Design review: a minibinder against bacterial ribosome-binding factor A

Target sequence: MKPSRLERLEALVKEEVSDIILKMKDPRIKFVTVTDVTISKDVKYAKIFISIMGEEEEKKNSFSAIKGATGFIRTELAHRLEIRRIPELSFVLDDSIERGVRLANYIEKIVHSDES

Starting binder sequence: MSKEYIEKLKKWAIKKFLNNLKTVKMILEKAFKETKSKKKREKVLEVIEKELKSSLKEFKFNMKKIKEEEKKQ

Backbone model:
């Protein structure tokens, strides 16, 4: 099954934002992984799910650093993608429970779909 | 960064990876109980495979970063 155009954009944004974060010089950003990206159908908004490893204080500092750098990350993304409209970015901390719930909900949509 | 903290990070990364696998297993088992449709099961397996690859990439990334921190010792 081939991914949709939106799904391909989500994958591309995931890869590029991951690399942007990896190359940031802020010492608070060390163990940050982009786990998922969801983009609205009109490409106006993107949710960037991130997982952070570390003690609670370190995780809090990393998340704050990422949120504070949202503008920088969006500008870098715009340069890399060279598309006319870059979505507004929103970073969401993706713990194991929320990640599992999101996966379960997606799978339930498949199971209970009318495509049988 | 202390040797004790580096070992703690390694254990945490392993535990996180294994917990992700347990969650995926539970979701897959539940999905297969709810449908016998070959088409639906194939689509479920595609999503599960993507999630497992993502979990493995996360684990590998964390272990690589931990090794980089360990070399700074």
């Amino acid at each position: 099954m081939k991914p949709s155009r939106l799904e391909r954009l989500e994958a591309l944004v995931k890869e590029e934002v991951s690399d942007i974060i990896l190359k940031m010089k802020d010492p608070r950003i060390k163990f940050v992984t982009v786990t998922d990206v969801t983009i609205s159908k009109d490409v106006k908004y993107a949710k960037i799910f991130i997982s952070i490893m570390g003690e609670e204080e370190e995780k809090k500092n990393s998340f704050s650093a990422i949120k504070g750098a949202t503008g920088f990350i969006r500008t870098e993304l715009a340069h890399r993608l060279e598309i006319r409209r870059i979505p507004e970015l929103s970073f969401v901390l993706d713990d194991s429970i929320e990640r599992g719930v999101r996966l379960a909900n997606y799978i339930e949509k498949i199971v209970h779909s009318d495509e049988s | 960064m202390s040797k004790e903290y580096i070992e703690k990070l390694k254990k945490w990364a392993i535990k996180k990876f294994l917990n992700n696998l347990k969650t995926v297993k539970m979701i897959l088992e539940k999905a297969f109980k709810e449908t016998k449709s070959k088409k639906k099961r194939e689509k479920v397996l595609e999503v599960i495979e993507k999630e497992l690859k993502s979990s493995l990439k996360e684990f590998k990334f964390n272990m690589k970063k931990i090794k980089e921190e360990e070399k700074k010792q």

The site on ribosome-binding factor A has two parts. The target's C-terminal helix offers a hydrophobic face of L103, A104, Y106, I107, I110 and V111, bordered by R99 and E108. The other part comprises strand residues T33 and S51, loop residues F31, M53, G54 and E55, and helical L22 and E58. The 73-residue binder spans both parts with two helices.

All structures here are predictions, and the binding outcomes are computed from them, not measured. Each variant is made from, and compared with, the incumbent, meaning the best design up to that point. Substitutions always refer to the binder.

Variant 1. The change is E58→H, and the predicted verdict is destabilizing for binding. On helix 2, the binder's glutamate rests against target T33, hydrogen-bonds to S51 and forms a salt bridge with R99. Histidine lies against target T33 and T35 but makes neither polar interaction, and binder K16 also loses its hydrogen bond to target S51. New packing elsewhere apparently cannot replace a network built around the carboxylate.

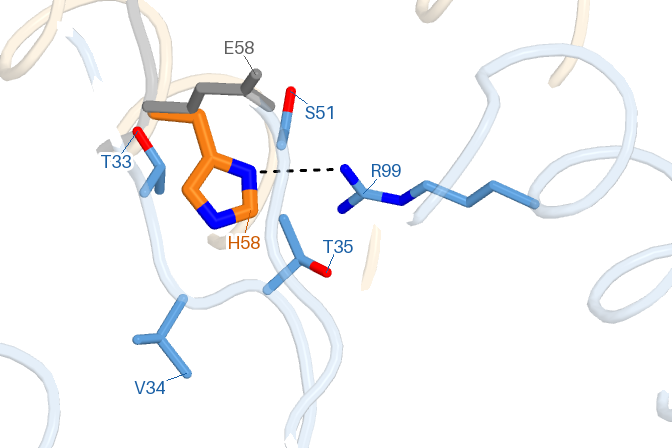
E58→H beside target T33, T35, S51 and R99, with the old side chain in gray, the new one in orange and target residues in blue. The close-ups each come from a single predicted structure, whose polar contacts are dashed; the text goes by what most predictions agree on, which may be fewer bonds.

Variant 2. The E49→I variant is judged inconsequential for predicted binding. Neither side chain makes lasting contact with the target from this helix 2 position, so the added hydrophobic surface presumably has no partner. The starting design remains the incumbent.

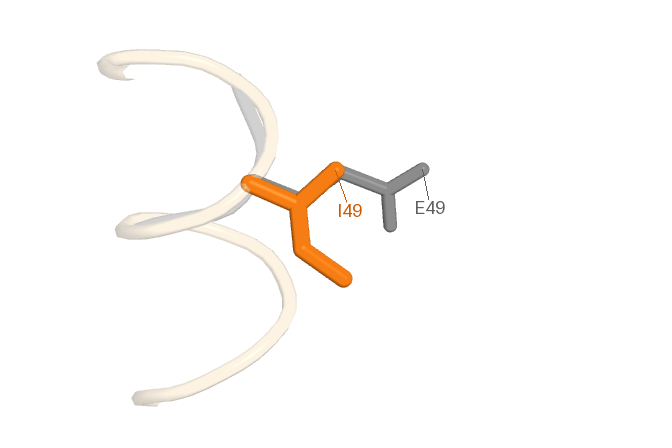
E49→I, with no target residue near enough to be drawn.

Variant 3. Incorporating Y5→K is predicted to boost affinity. The tyrosine, early in helix 1, lies against target E55 and E58 and hydrogen-bonds to the latter. Lysine trades those contacts for a salt bridge with target E58. Binder K8 already pairs with target E55, and this acidic patch seems to suit another positive charge better than an aromatic ring. The variant becomes the incumbent.

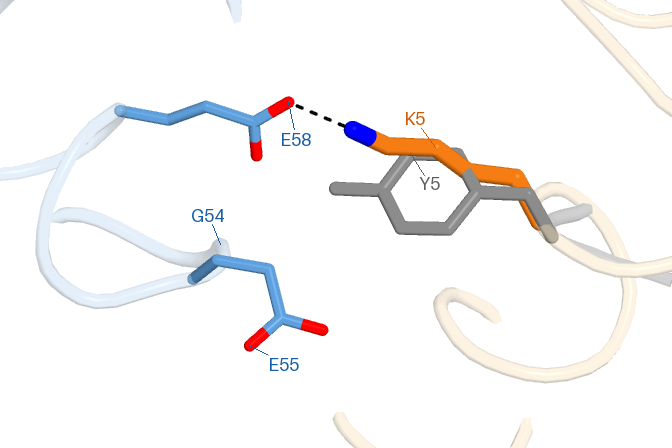
Y5→K beside target G54, E55 and E58.

Variant 4. For the F61→W variant, the modelled interface binds worse. Phenylalanine on helix 2 contacts target L22, whereas tryptophan settles against target F31, V32 and T33. Helix 1 contacts change too: some new ones form, but binder W12 leaves target G54 and E55, and binder A13 leaves target M53. The larger ring may be unable to fit without disturbing its neighbours.

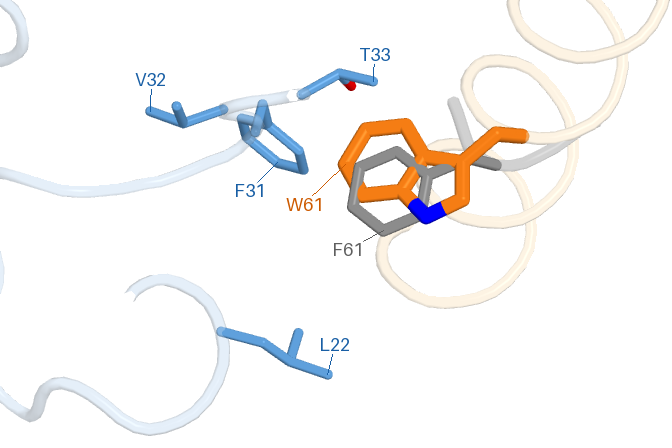
F61→W among target L22, F31, V32 and T33.

Variant 5. For the A31→S variant, we'd expect binding on par with the incumbent's. Alanine and serine alike only graze target I107 and V111 from helix 1. A small hydroxyl group seems to be tolerated at this margin of the hydrophobic face, and alanine stays.

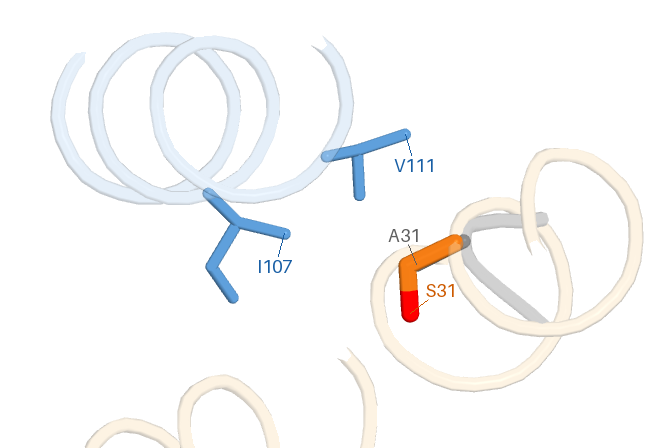
A31→S near target I107 and V111.

Variant 6. The substitution is W12→Q, and it is predicted to stabilize binding. In the incumbent, this helix 1 tryptophan lies over target G54 and E55. Glutamine instead sits against target M53 and hydrogen-bonds to the backbone of G54. Glycine leaves its backbone relatively accessible, which probably suits a slim, flexible amide better than a bulky indole. The incumbent now carries Y5→K/W12→Q.

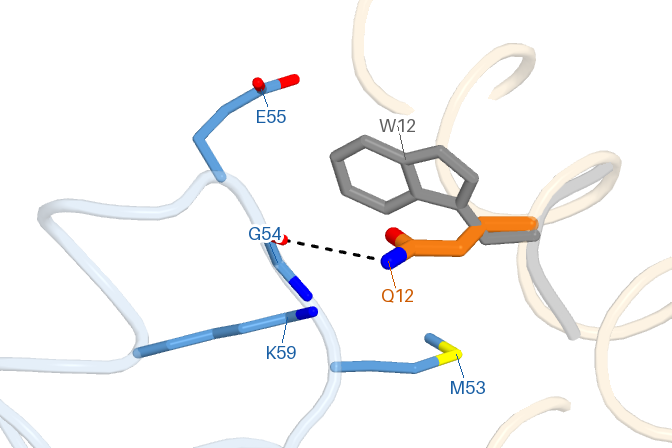
W12→Q beside target M53, G54, E55 and K59.

Variant 7. The E51→F variant comes out as inconsequential for computed binding. The helix 2 glutamate forms a salt bridge with target R99 and touches L103. Phenylalanine lies against both, while binder S54 gains a hydrogen bond to R99. These interactions may offset the lost charge pair, but the substitution is not carried forward.

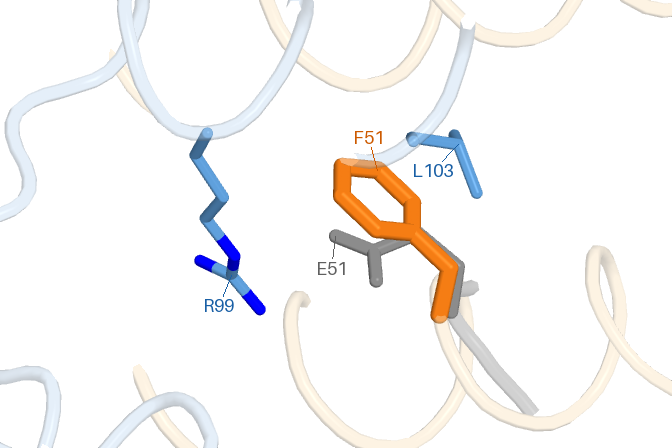
E51→F beside target R99 and L103.

Variant 8. Incorporating K40→W is predicted to reduce affinity sharply. Near the start of helix 2, lysine lies along target V111 and hydrogen-bonds to the backbone of V111 and S113. Tryptophan exchanges all of this for packing against target I110. Despite new contacts at target R99, binder K30 also loses its salt bridge to target E108, and binder V44 its contact with I110. Lysine's ammonium group suits the free carbonyls at a helix's C-terminal end, so it probably anchors this end of the binder.

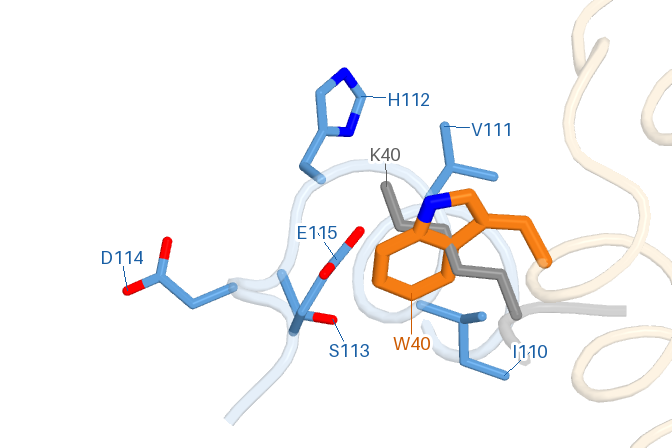
K40→W beside target residues I110 through E115.

Variant 9. With V47→A, the modelled interface binds no differently. Valine on helix 2 meets target Y106 and I107, while alanine reaches only Y106. Binder S54 gains a hydrogen bond to target R99. The lost contact may matter little because binder I27, V44 and I48 still cover target I107.

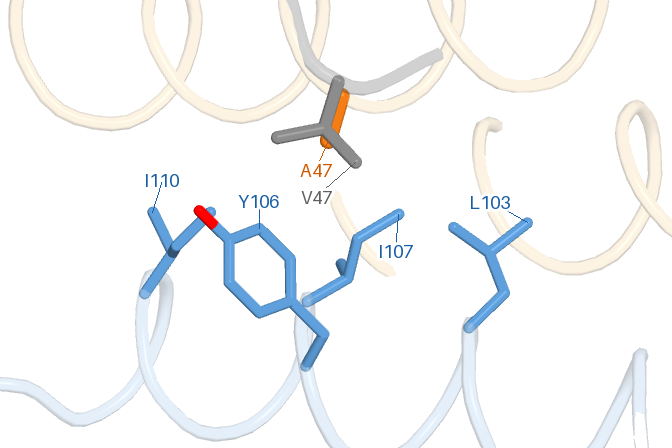
V47→A facing target L103, Y106, I107 and I110.

Variant 10. For the K16→M variant, we'd expect binding to match the incumbent's. Methionine preserves this helix 1 position's contact with target M53 but gives up the hydrogen bond to target S51. That suggests the lysine's hydrogen bond is dispensable when a long side chain still does the packing.

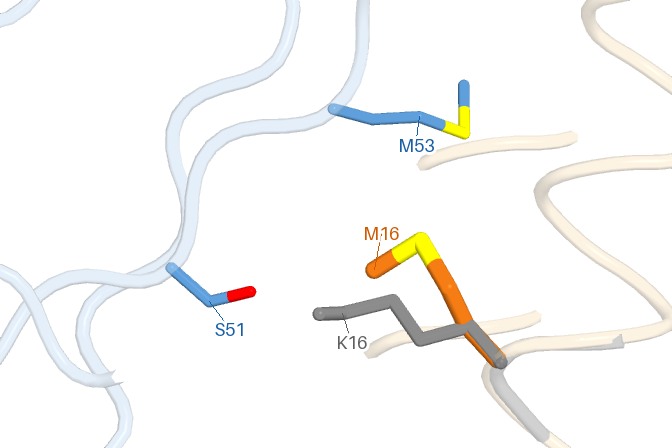
K16→M beside target S51 and M53.

Variant 11. The change is V24→I, and the prediction is neutral for binding. Both side chains only brush target L103 from helix 1. The extra carbon creates no firmer contact, and valine is retained.

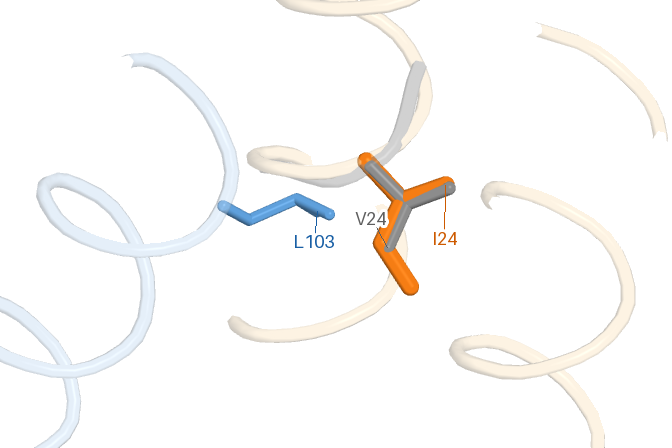
V24→I near target L103.

Variant 12. The I27→V variant is rated as having no real consequence for predicted binding. From helix 1, valine reaches the same target residues as isoleucine: L103, A104 and I107. Either branched hydrophobic side chain appears sufficient to cover this patch.

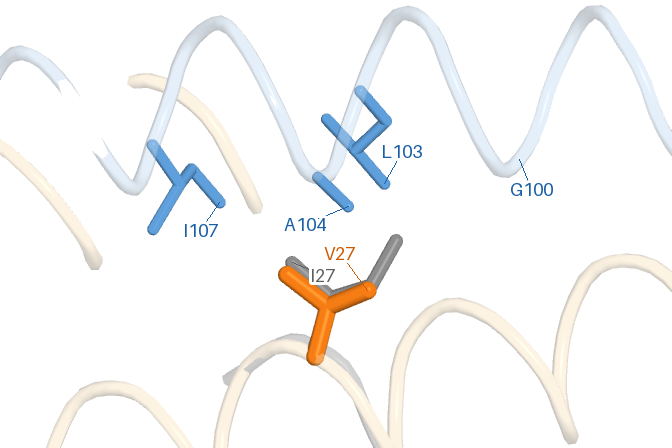
I27→V facing target G100, L103, A104 and I107.

Variant 13. Incorporating V47→T is not expected to alter affinity. Threonine has nearly the shape of valine and keeps the contacts with target Y106 and I107, while binder S54 again hydrogen-bonds to target R99. Together with the alanine result, this suggests that position 47 tolerates some loss of size or hydrophobicity.

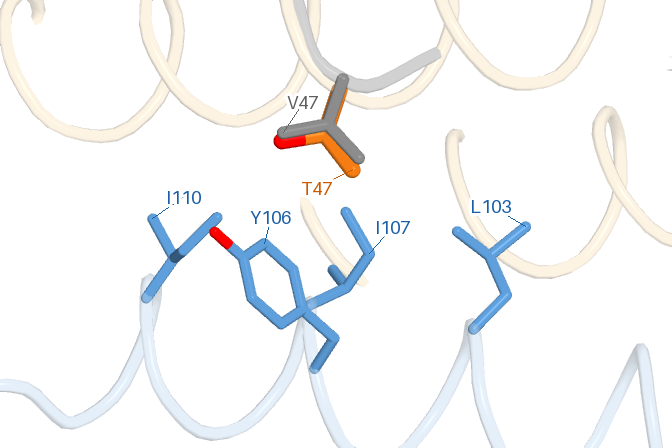
V47→T facing target L103, Y106, I107 and I110.

Variant 14. For the I66→R variant, the modelled interface binds far worse. Isoleucine, late in helix 2, presses against the ring of target F31, which arginine scarcely contacts. Binder E69 picks up contact with F31 and binder S54 bonds to target R99, without making up the difference. The likely cause is that a long, charged side chain cannot reproduce compact hydrophobic packing on the ring.

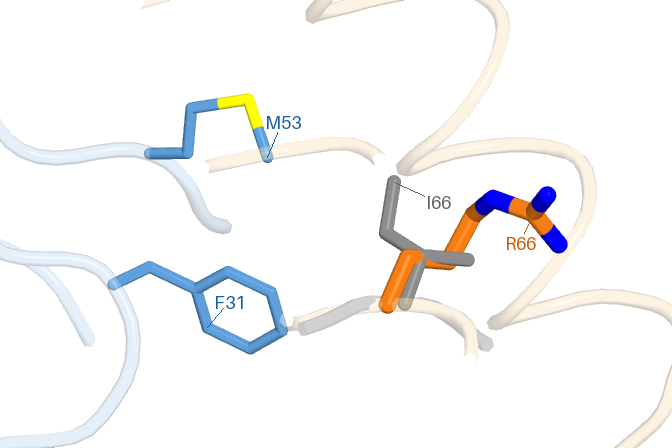
I66→R beside target F31 and M53.

Variant 15. With K60→L, we'd expect binding about as strong as the incumbent's. Although it is next in sequence to binder F61, this helix 2 position has no persistent target contact as either lysine or leucine.

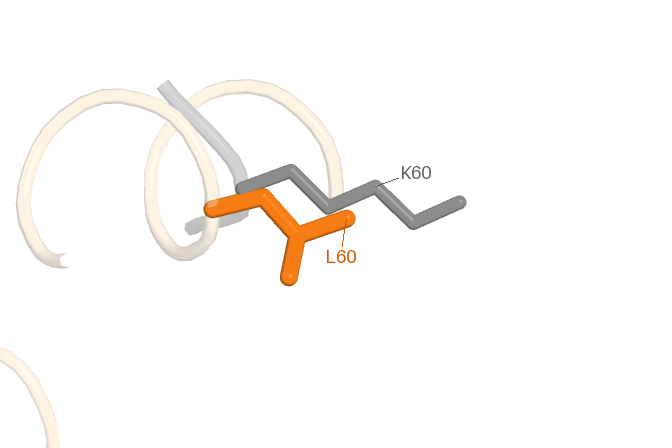
K60→L, with no target residue close enough to appear.

Variant 16. The substitution is A13→E, and the computed effect on binding is destabilizing. The helix 1 alanine sits against target M53, whereas glutamate makes only glancing contact. Binder Q12 also loses its packing against M53, and binder E58 loses its contact with target T33 and its hydrogen bond to target S51. A larger, charged group probably fits poorly beside the methionine and unsettles the surrounding interface.

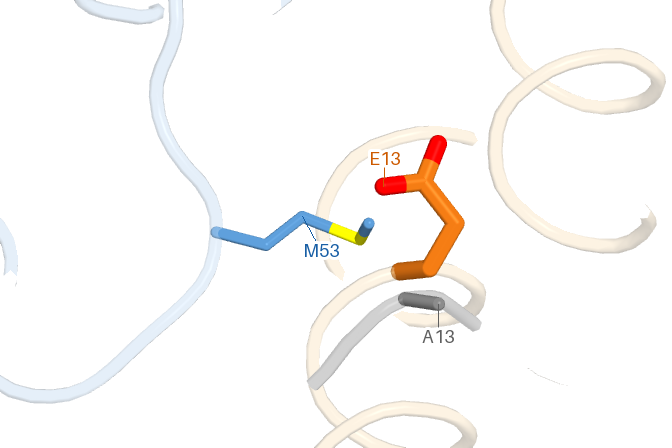
A13→E beside target M53.

Variant 17. The E46→D variant is judged inconsequential for predicted affinity. The substitution shortens a helix 2 side chain while keeping its charge, and neither version engages the target consistently. The incumbent stands.

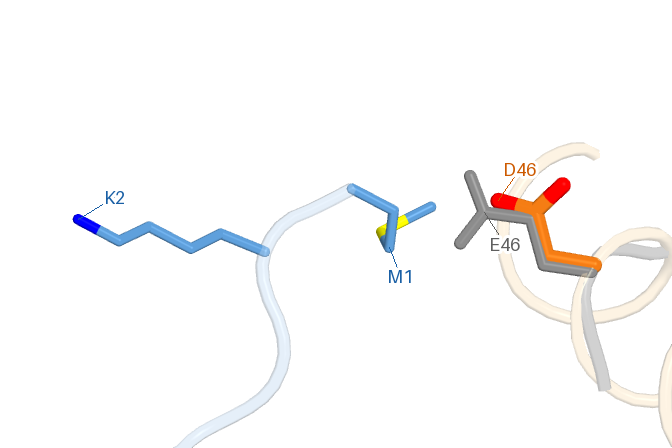
E46→D with target M1 and K2.

The best design overall is Y5→K/W12→Q. Its interface is modelled with confidence, and it is predicted to bind far better than the starting design.

Final binder sequence: MSKEKIEKLKKQAIKKFLNNLKTVKMILEKAFKETKSKKKREKVLEVIEKELKSSLKEFKFNMKKIKEEEKKQ

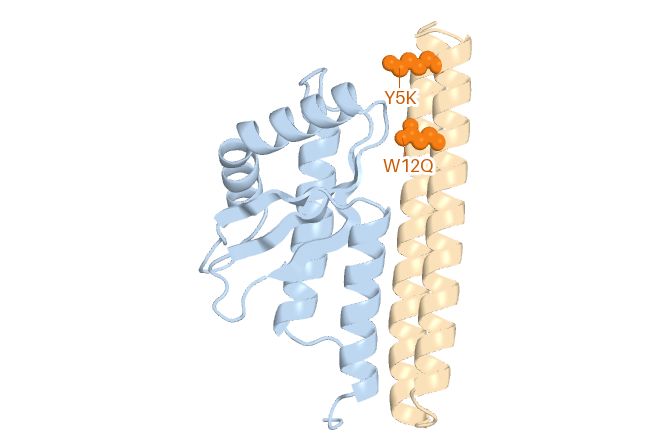
The whole final complex, with the target in pale blue, the binder in pale orange and the Y5→K/W12→Q side chains as orange spheres.

The predictions favor a binder that holds both parts of the site. Both improvements come along the target's stretch from M53 to E58: a positive side chain at binder position 5 pairs with target E58, and an amide at position 12 bonds to the backbone of target G54. Nearby, they favor nonpolar side chains of the appropriate size, with a small alanine at 13 against target M53, phenylalanine at 61 against L22 and isoleucine at 66 against F31. They also favor keeping the polar anchors, a carboxylate at binder position 58 for target S51 and R99, and a lysine at 40 for the backbone at the end of the target's last helix. Each of these preferences rests on a comparison with a single alternative.

Along the target's helical face there is more latitude, with predicted binding holding up for valine at binder position 27, alanine or threonine at 47 and phenylalanine at 51. Methionine is likewise tolerated at 16, and the substitutions at positions with little or no contact (24, 31, 46, 49 and 60) offer no predicted gain. The predictions argue most strongly against a bulky aromatic at 40 or a long, charged side chain at 66, and also against removing the carboxylate at 58, enlarging the ring at 61 or placing an acid at 13.